# Designing a minibinder against a Dictyobacter peptidase

The target was a peptidase from Dictyobacter, possibly just one domain of it: MERMRIFSKRVVNPLVMRFAGSAHSPFAVVRHVGRRSGRTYATPLLLVPVADGFVIELTYGFAVDWYRNVVAAGHCTILWHGRAYECDAFEVVDPGTGLRTFPAILRFPLRMLGARDFVKMKMQ

The starting minibinder had this sequence: MDFKEYLHQLFKIVIIVSYENKEAGEELAAAMAEFKDPNGKFSLSMMMENPDKFIKFLKLVLKASKKFDSKQQKAVKTLVKEMLKMVKKKQQ

Here is the predicted structure of the unmutated complex.
Amino acid sequence: MERMRIFSKRVVNPLVMRFAGSAHSPFAVVRHVGRRSGRTYATPLLLVPVADGFVIELTYGFAVDWYRNVVAAGHCTILWHGRAYECDAFEVVDPGTGLRTFPAILRFPLRMLGARDFVKMKMQ
Amino acid sequence: MDFKEYLHQLFKIVIIVSYENKEAGEELAAAMAEFKDPNGKFSLSMMMENPDKFIKFLKLVLKASKKFDSKQQKAVKTLVKEMLKMVKKKQQ
């Protein structure tokens, strides 16, 4: 367990962060403020834009620190394709609706992983 | 970390590769499609029950990652090695 958390943190997340914010990547970054520390953190996300915001897949569910931080703050910043978007109005989206929002190339891996936790955020 | 967590990391790499190299992305998509059951449903059990197809898929990921820098290639190789260990362990 701890070895794999270190591997993800040291190896995979930096690779994802490198491609987050590129013009073609479906990866984005959420900036969020720690509830207790007050520090700003950046976490990579998989998302798709919709008419008034973003639909985000929560790989590790709703109990993760970044999501709890943005809910507590009532807002967050999404960095996507070189732009910053201030977002709020977090709404849980059912798995079927969430998955259908994603392009076909992304739906296959998401189905294989049993993706079920999705949130919609509105752009301010 | 269980096999599903490793698979999440692998698919992040697959997505990156697919956006960086269109030809490799098409090859990987075709390989992923082989894990559909007869009803067209994707399942994790299809991957675990078809180790030869999964090994072929992992080899395609490694091939596609050759265009990454050396640090990134090492990261992909490490992930693939760990997943191969898990697949071989389950083949008993």

All structures and outcomes here are computed predictions of the interface, untested by experiment.

1. The first variant put valine in place of the binder's Ile15, threonine in place of Ile16 and tyrosine in place of Phe42, and the calculation disfavored it. The isoleucines, in helix 1, had covered a hydrophobic patch including the target's Leu15, Phe19, Pro26 and Phe27. Smaller side chains may have covered it poorly, but no reliable binding pose emerged.

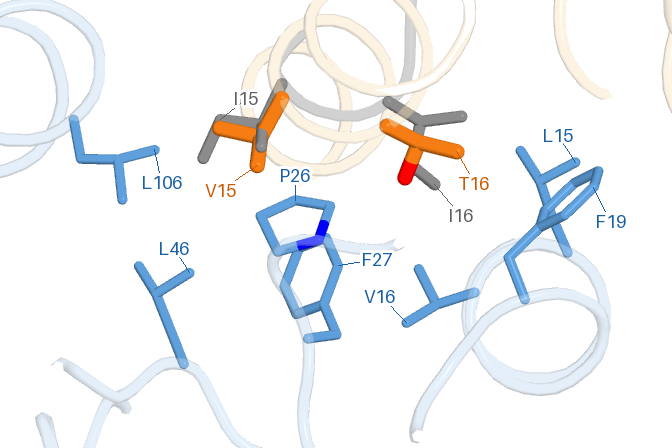
Valine in place of Ile15 and threonine in place of Ile16 near the target's Phe19, Pro26 and Phe27, with old side chains gray, new ones orange and target residues blue. Only one of the repeated predictions is pictured each time, with dashes for its possible hydrogen bonds; the description keeps to bonds found in a majority of the models.

2. With arginine in place of Ile16, tyrosine in place of Phe42 and methionine in place of Leu44, the modelled interface was about as good as before. Arg16 kept the target's Phe19, perhaps through its long aliphatic stem, but lost Leu15 and Phe27. The other mutations left their contacts unchanged, and the starting design stayed.

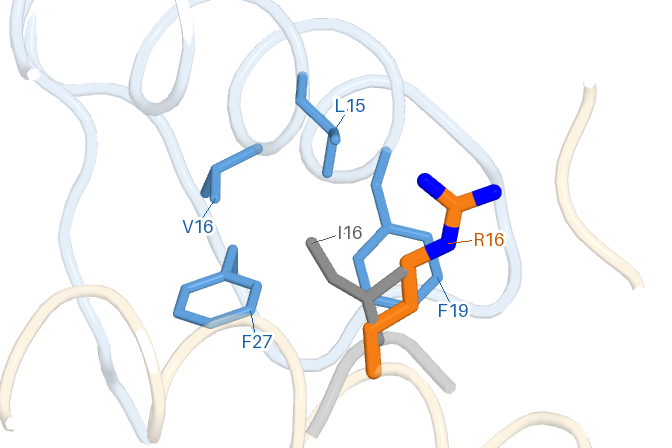
Arginine in place of Ile16, with the target's Leu15, Phe19 and Phe27.

3. Alanine in place of Phe11, histidine in place of Lys12 and tyrosine in place of Phe42 greatly improved the modelled interface. Despite its size, Ala11 still touched the target's Pro109, Met112 and Leu113, while the binder's Leu10 gained target Met112. Removing the ring may have let helix 1 settle closer. His12 retained the target's Phe27, and Tyr42, in a loop, lay against target Arg107 and Phe108 and made a backbone hydrogen bond with Arg111. No mutation could be credited alone, and all three were carried forward.

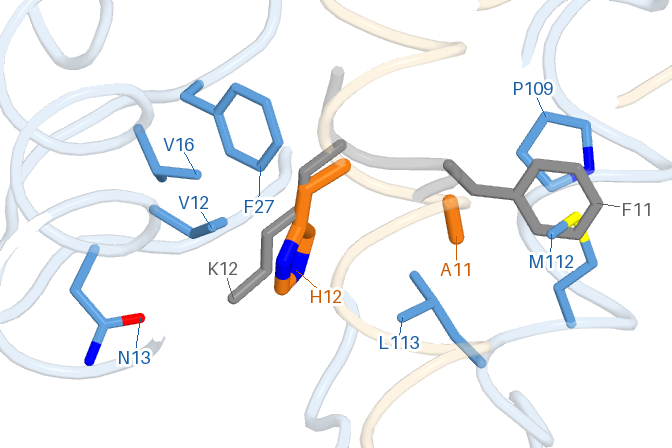
Alanine in place of Phe11 and histidine in place of Lys12, near the target's Phe27, Pro109, Met112 and Leu113.

4. Alanine in place of Val14, in helix 1, was predicted to be very harmful. Valine had only grazed the target's Pro109, whereas alanine met Phe108. The binder's Ala11 lost target Pro109, and its Ile15 lost target Pro26 and Leu106, suggesting that valine helped position its neighbors.

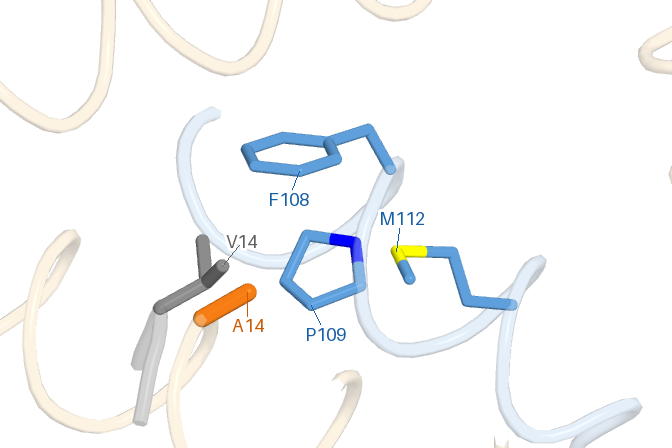
Alanine in place of Val14, with the target's Phe108, Pro109 and Met112.

5. Next came isoleucine in place of Ala29 and arginine in place of Phe57, which the calculation strongly disfavored. Ala29, in helix 2, had just brushed the target's Ile105, and Phe57, in helix 4, had rested on target Met112. A charge in that greasy spot was a plausible problem, though the model found no dependable pose to inspect.

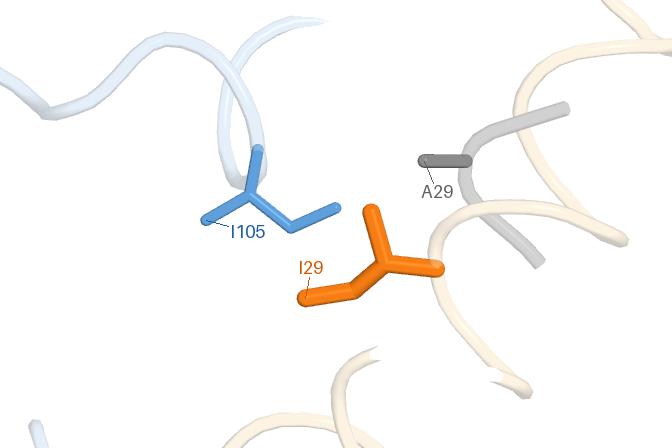
Isoleucine in place of Ala29 near the target's Ile105, with the variant laid onto the earlier design's pose.

6. Valine in place of Ile15, asparagine in place of Ser18 and lysine in place of Glu20 made the modelled interface deteriorate sharply. In helix 1, Ser18 had skimmed the target's Ile105 and Glu20 had touched target Phe19. As in the first variant, shortening the well-packed Ile15 coincided with an uncertain pose, but again other mutations accompanied it.

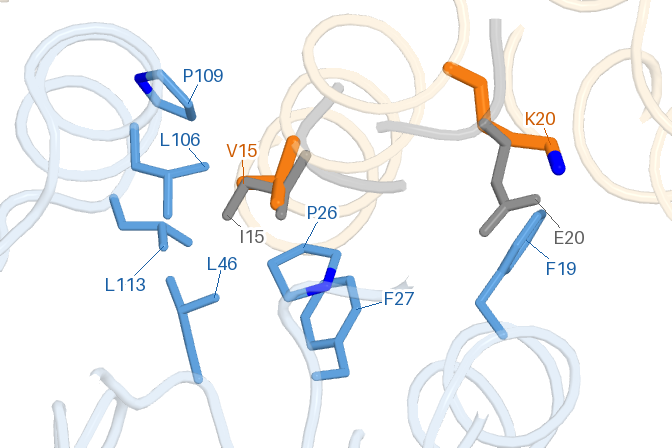
Valine in place of Ile15 and lysine in place of Glu20, near the target's Phe19, Pro26, Phe27 and Leu106.

7. Lysine in place of His8 was predicted to be helpful. Histidine had touched only the target's Leu113, while the longer, flexible lysine also reached Thr59 and Tyr60. Nearby in helix 1, the binder's Glu5 gained a hydrogen bond to target Tyr60. This wider grip apparently outweighed the loss of the backbone hydrogen bond from binder Tyr42, and the variant became the best design so far.

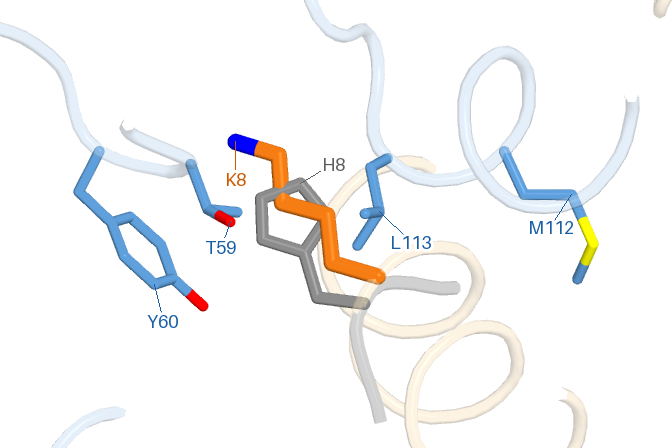
Lysine in place of His8, with the target's Thr59, Tyr60 and Leu113.

8. The calculation favored glutamine in place of Ala29 together with asparagine in place of Gln91. Alanine had made no lasting contact, but glutamine reached from helix 2 to lie against the target's Ile105 and hydrogen-bond to its backbone. An amide suits a hydrophobic residue whose backbone is accessible, so this was the likelier cause. Position 91, in helix 5, had no persistent target contact either way. Both mutations were kept.

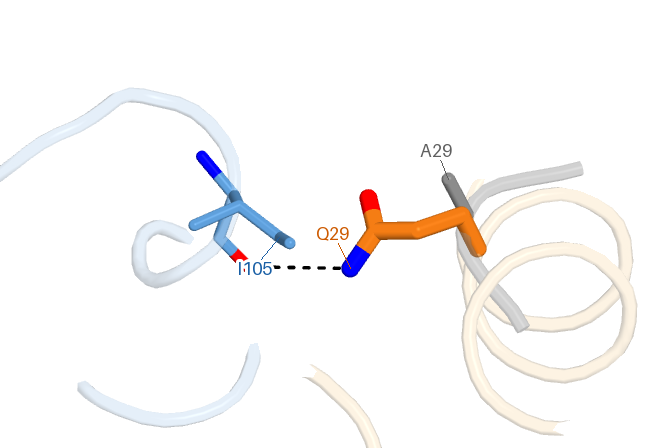
Glutamine in place of Ala29, beside the target's Ile105.

9. Histidine in place of Tyr19, alanine in place of Phe57 and methionine in place of Gln72 were strongly disfavored. Tyr19, in helix 1, had spanned the target's His24, Pro26, Ile105 and Leu106. The smaller histidine hydrogen-bonded to the backbone of target His24 but lost Ile105 and Leu106, and Ala57 lost target Met112. Met72, in helix 5, added target Phe19, which apparently did not compensate.

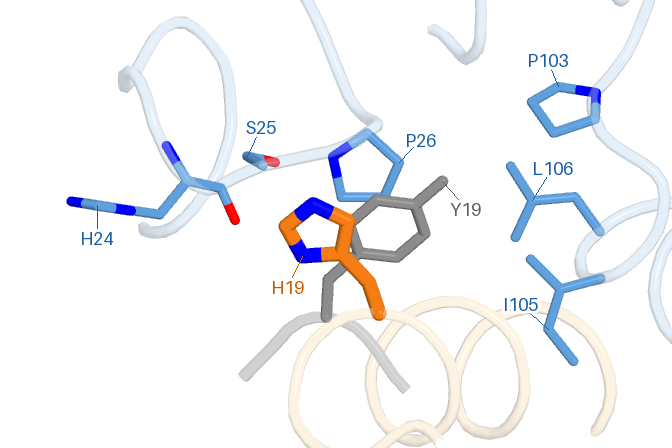
Histidine in place of Tyr19, with the target's His24, Pro26, Ile105 and Leu106.

10. The modelled interface deteriorated badly with arginine in place of Met1, glutamine in place of Glu5 and phenylalanine in place of Tyr42. The binder's first residue let go of the target's Met4, and Gln5 touched that methionine instead of hydrogen-bonding to target Tyr60. Phe42 traded target Arg107 for Arg111 and Met112. The binder's Lys8 also lost Tyr60, so weaker anchoring there may have contributed.

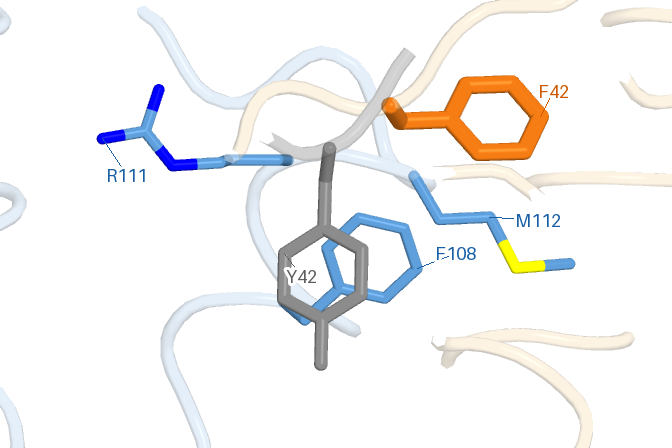
Phenylalanine in place of Tyr42 near the target's Phe108, Arg111 and Met112, with the old binder laid onto the new pose.

11. Isoleucine in place of Ala11, leucine in place of Tyr19 and tryptophan in place of Tyr42 were predicted to be harmful. Ile11 gained no new partners, Leu19 lost the target's His24 and Ile105, and Trp42 exchanged target Arg107 and Phe108 for Met112. The binder shifted, and its Leu7 and Leu10 came off target Met112, consistent with extra bulk at position 11 displacing helix 1.

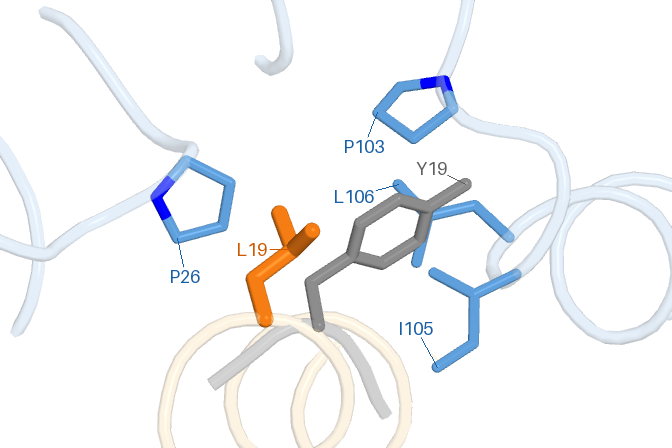
Leucine in place of Tyr19 near the target's Pro26, Ile105 and Leu106, with the old binder laid onto the new pose.

12. The calculation strongly disfavored phenylalanine in place of Gln9, valine in place of Met47 and valine in place of Phe57. Phe9 added the target's Val12 to its contact with Phe7. However, the short valines in helices 3 and 4 no longer reached target Phe108 and Met112, respectively, probably leaving that hydrophobic face less well covered. The binder's Glu5 also lost target Tyr60.

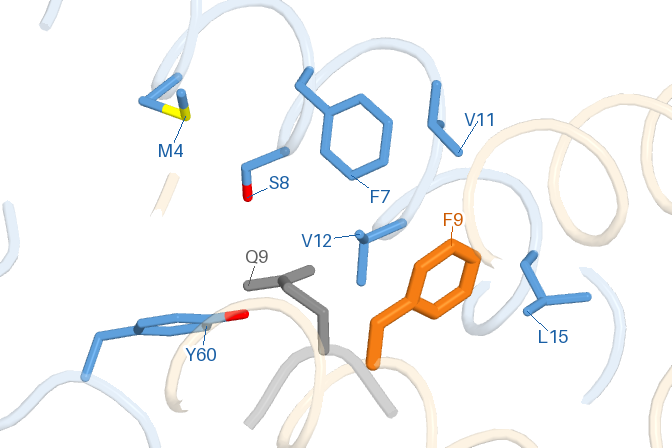
Phenylalanine in place of Gln9, near the target's Phe7 and Val12.

13. On its own, valine in place of Tyr42 was predicted to be very harmful. Valine kept the target's Phe108 but lost Arg107. Elsewhere, the binder's Gln29, Met32 and Phe35 lost their packing against target Ile105, Pro109 and Phe108, respectively. The tyrosine therefore seemed to brace helix 2 as well as touch the target.

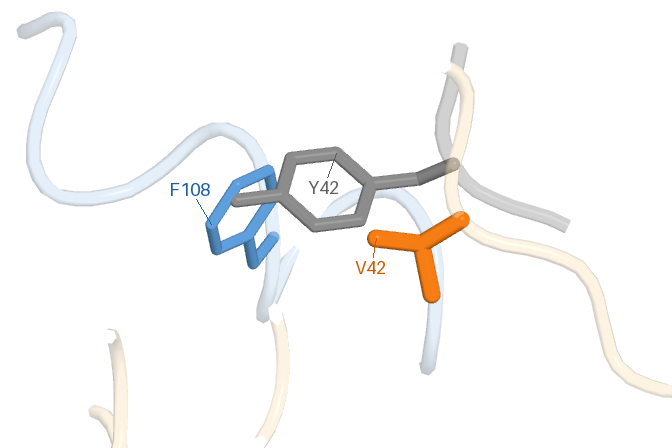
Valine in place of Tyr42 near the target's Phe108, with the old binder laid onto the new pose.

14. Aspartate in place of Ile16, with methionine in place of Asp37, led to a steep deterioration in the modelled interface. Asp16 formed a salt bridge with the target's Arg18 but gave up Leu15 and Phe27, and the binder shifted. Met37, in a loop, only grazed target Phe108 and Arg111. Arginine had been tolerated at position 16 in an earlier background, so aspartate's short, charged side chain may have been the difficulty.

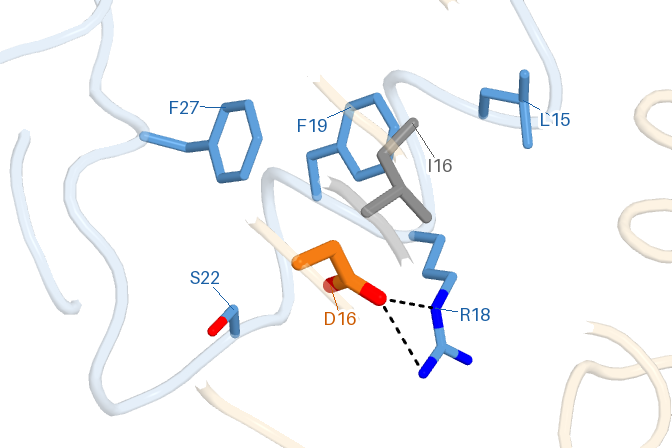
Aspartate in place of Ile16, with the target's Leu15, Arg18, Phe19 and Phe27.

15. Lysine in place of Glu5, phenylalanine in place of Lys8 and tyrosine in place of Glu20 were heavily disfavored by the calculation. Phe8 kept the old lysine's partners, but Lys5 lost the hydrogen bond to the target's Tyr60, and Tyr20 touched target His24 instead of Phe19. The binder moved, its Leu7 and Leu10 leaving target Met112, which suggested that helix 1 had been unseated.

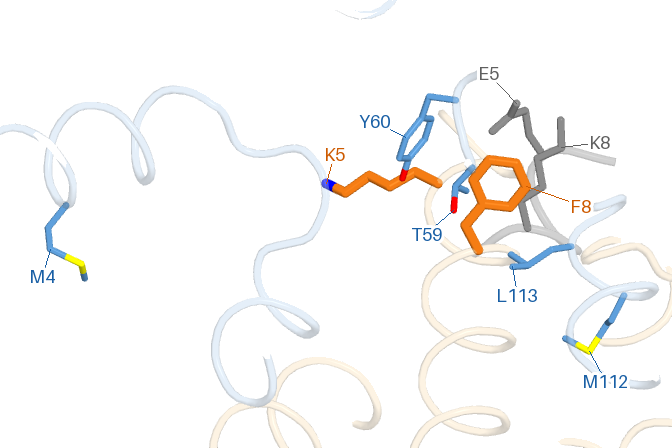
Phenylalanine in place of Lys8 and lysine in place of Glu5, near the target's Thr59, Tyr60 and Leu113.

16. With lysine in place of Tyr19 and tyrosine in place of Phe57, the modelled interface deteriorated greatly. No trustworthy pose remained to explain why. Both mutations added polarity at largely hydrophobic sites, one around the target's Pro26 and Leu106 and the other at its Met112.

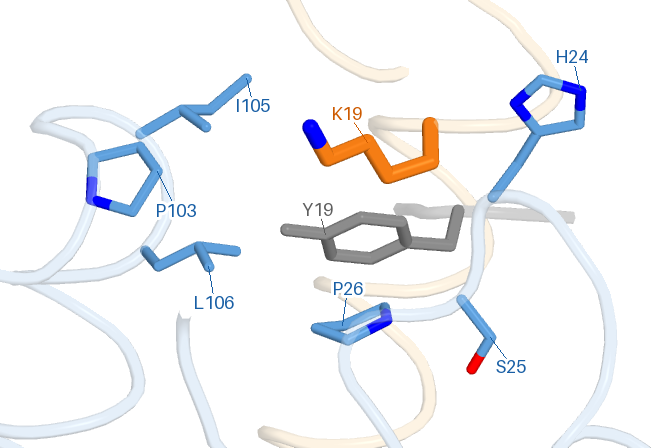
Lysine in place of Tyr19, with the target's His24, Pro26, Ile105 and Leu106.

17. Tryptophan in place of Glu5 and phenylalanine in place of Gln9 were predicted to be harmful. Trp5 lay against the target's Met4 and Tyr60, Phe9 spread over target Met4, Phe7, Ser8 and Val12, and the binder's Lys8 gained a hydrogen bond to the backbone of target Leu113. These gains did not explain the outcome, although the hydrogen bond from position 5 to Tyr60 was again missing.

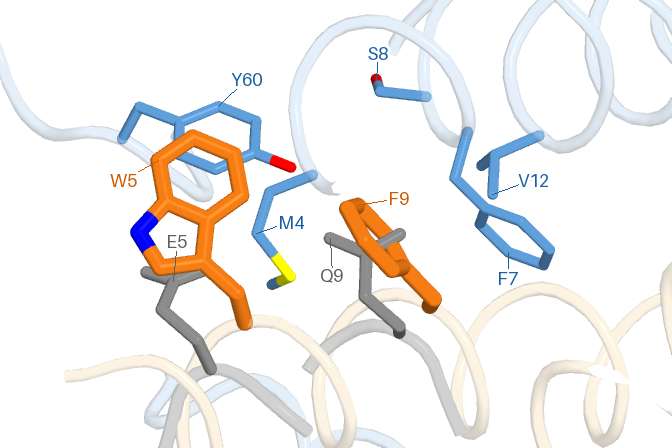
Phenylalanine in place of Gln9 and tryptophan in place of Glu5, near the target's Met4, Phe7 and Tyr60.

The best design overall was variant 8, whose confidently predicted interface was far better than the starting one. It carried the mutations to Lys8, Ala11, His12, Gln29, Tyr42 and Asn91: MDFKEYLKQLAHIVIIVSYENKEAGEELQAAMAEFKDPNGKYSLSMMMENPDKFIKFLKLVLKASKKFDSKQQKAVKTLVKEMLKMVKKKNQ

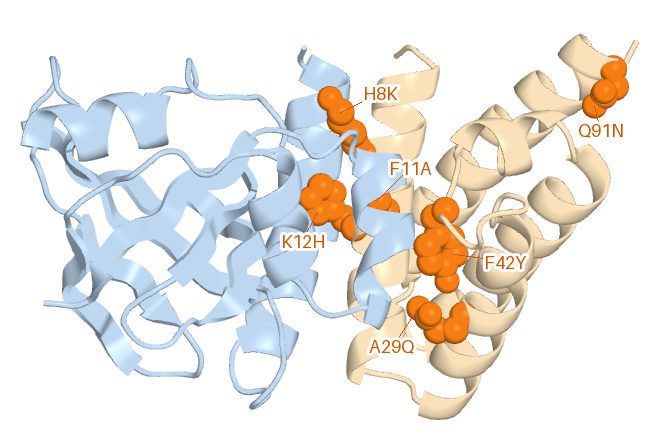
The final complex, with the target pale blue, the binder pale orange and side chains that differ from the start as orange spheres.

For this target, the predictions favor a closely seated helix 1 on a mostly hydrophobic surface. On the binder, that means a small residue at position 11 facing the target's Pro109, Met112 and Leu113, valine at 14, isoleucines at 15 and 16 over the patch around target Phe27, and tyrosine at 19 bridging target Pro26 and Leu106. They also favor binder Tyr42 and Met47 against target Phe108, and binder Phe57 against target Met112. Polar side chains fit at the edges, with binder Glu5 and Lys8 at the target's Tyr60 and binder Gln29 at the backbone of target Ile105.

The calculations argue against shrinking binder positions 14 and 42. More tentatively, since these mutations came in groups, they discourage bulk at 11, shortening 15, placing aspartate at 16, and replacing Glu5, Tyr19 or Phe57. A new salt bridge or extra aromatic packing did not make a design better when established contacts were lost along the way.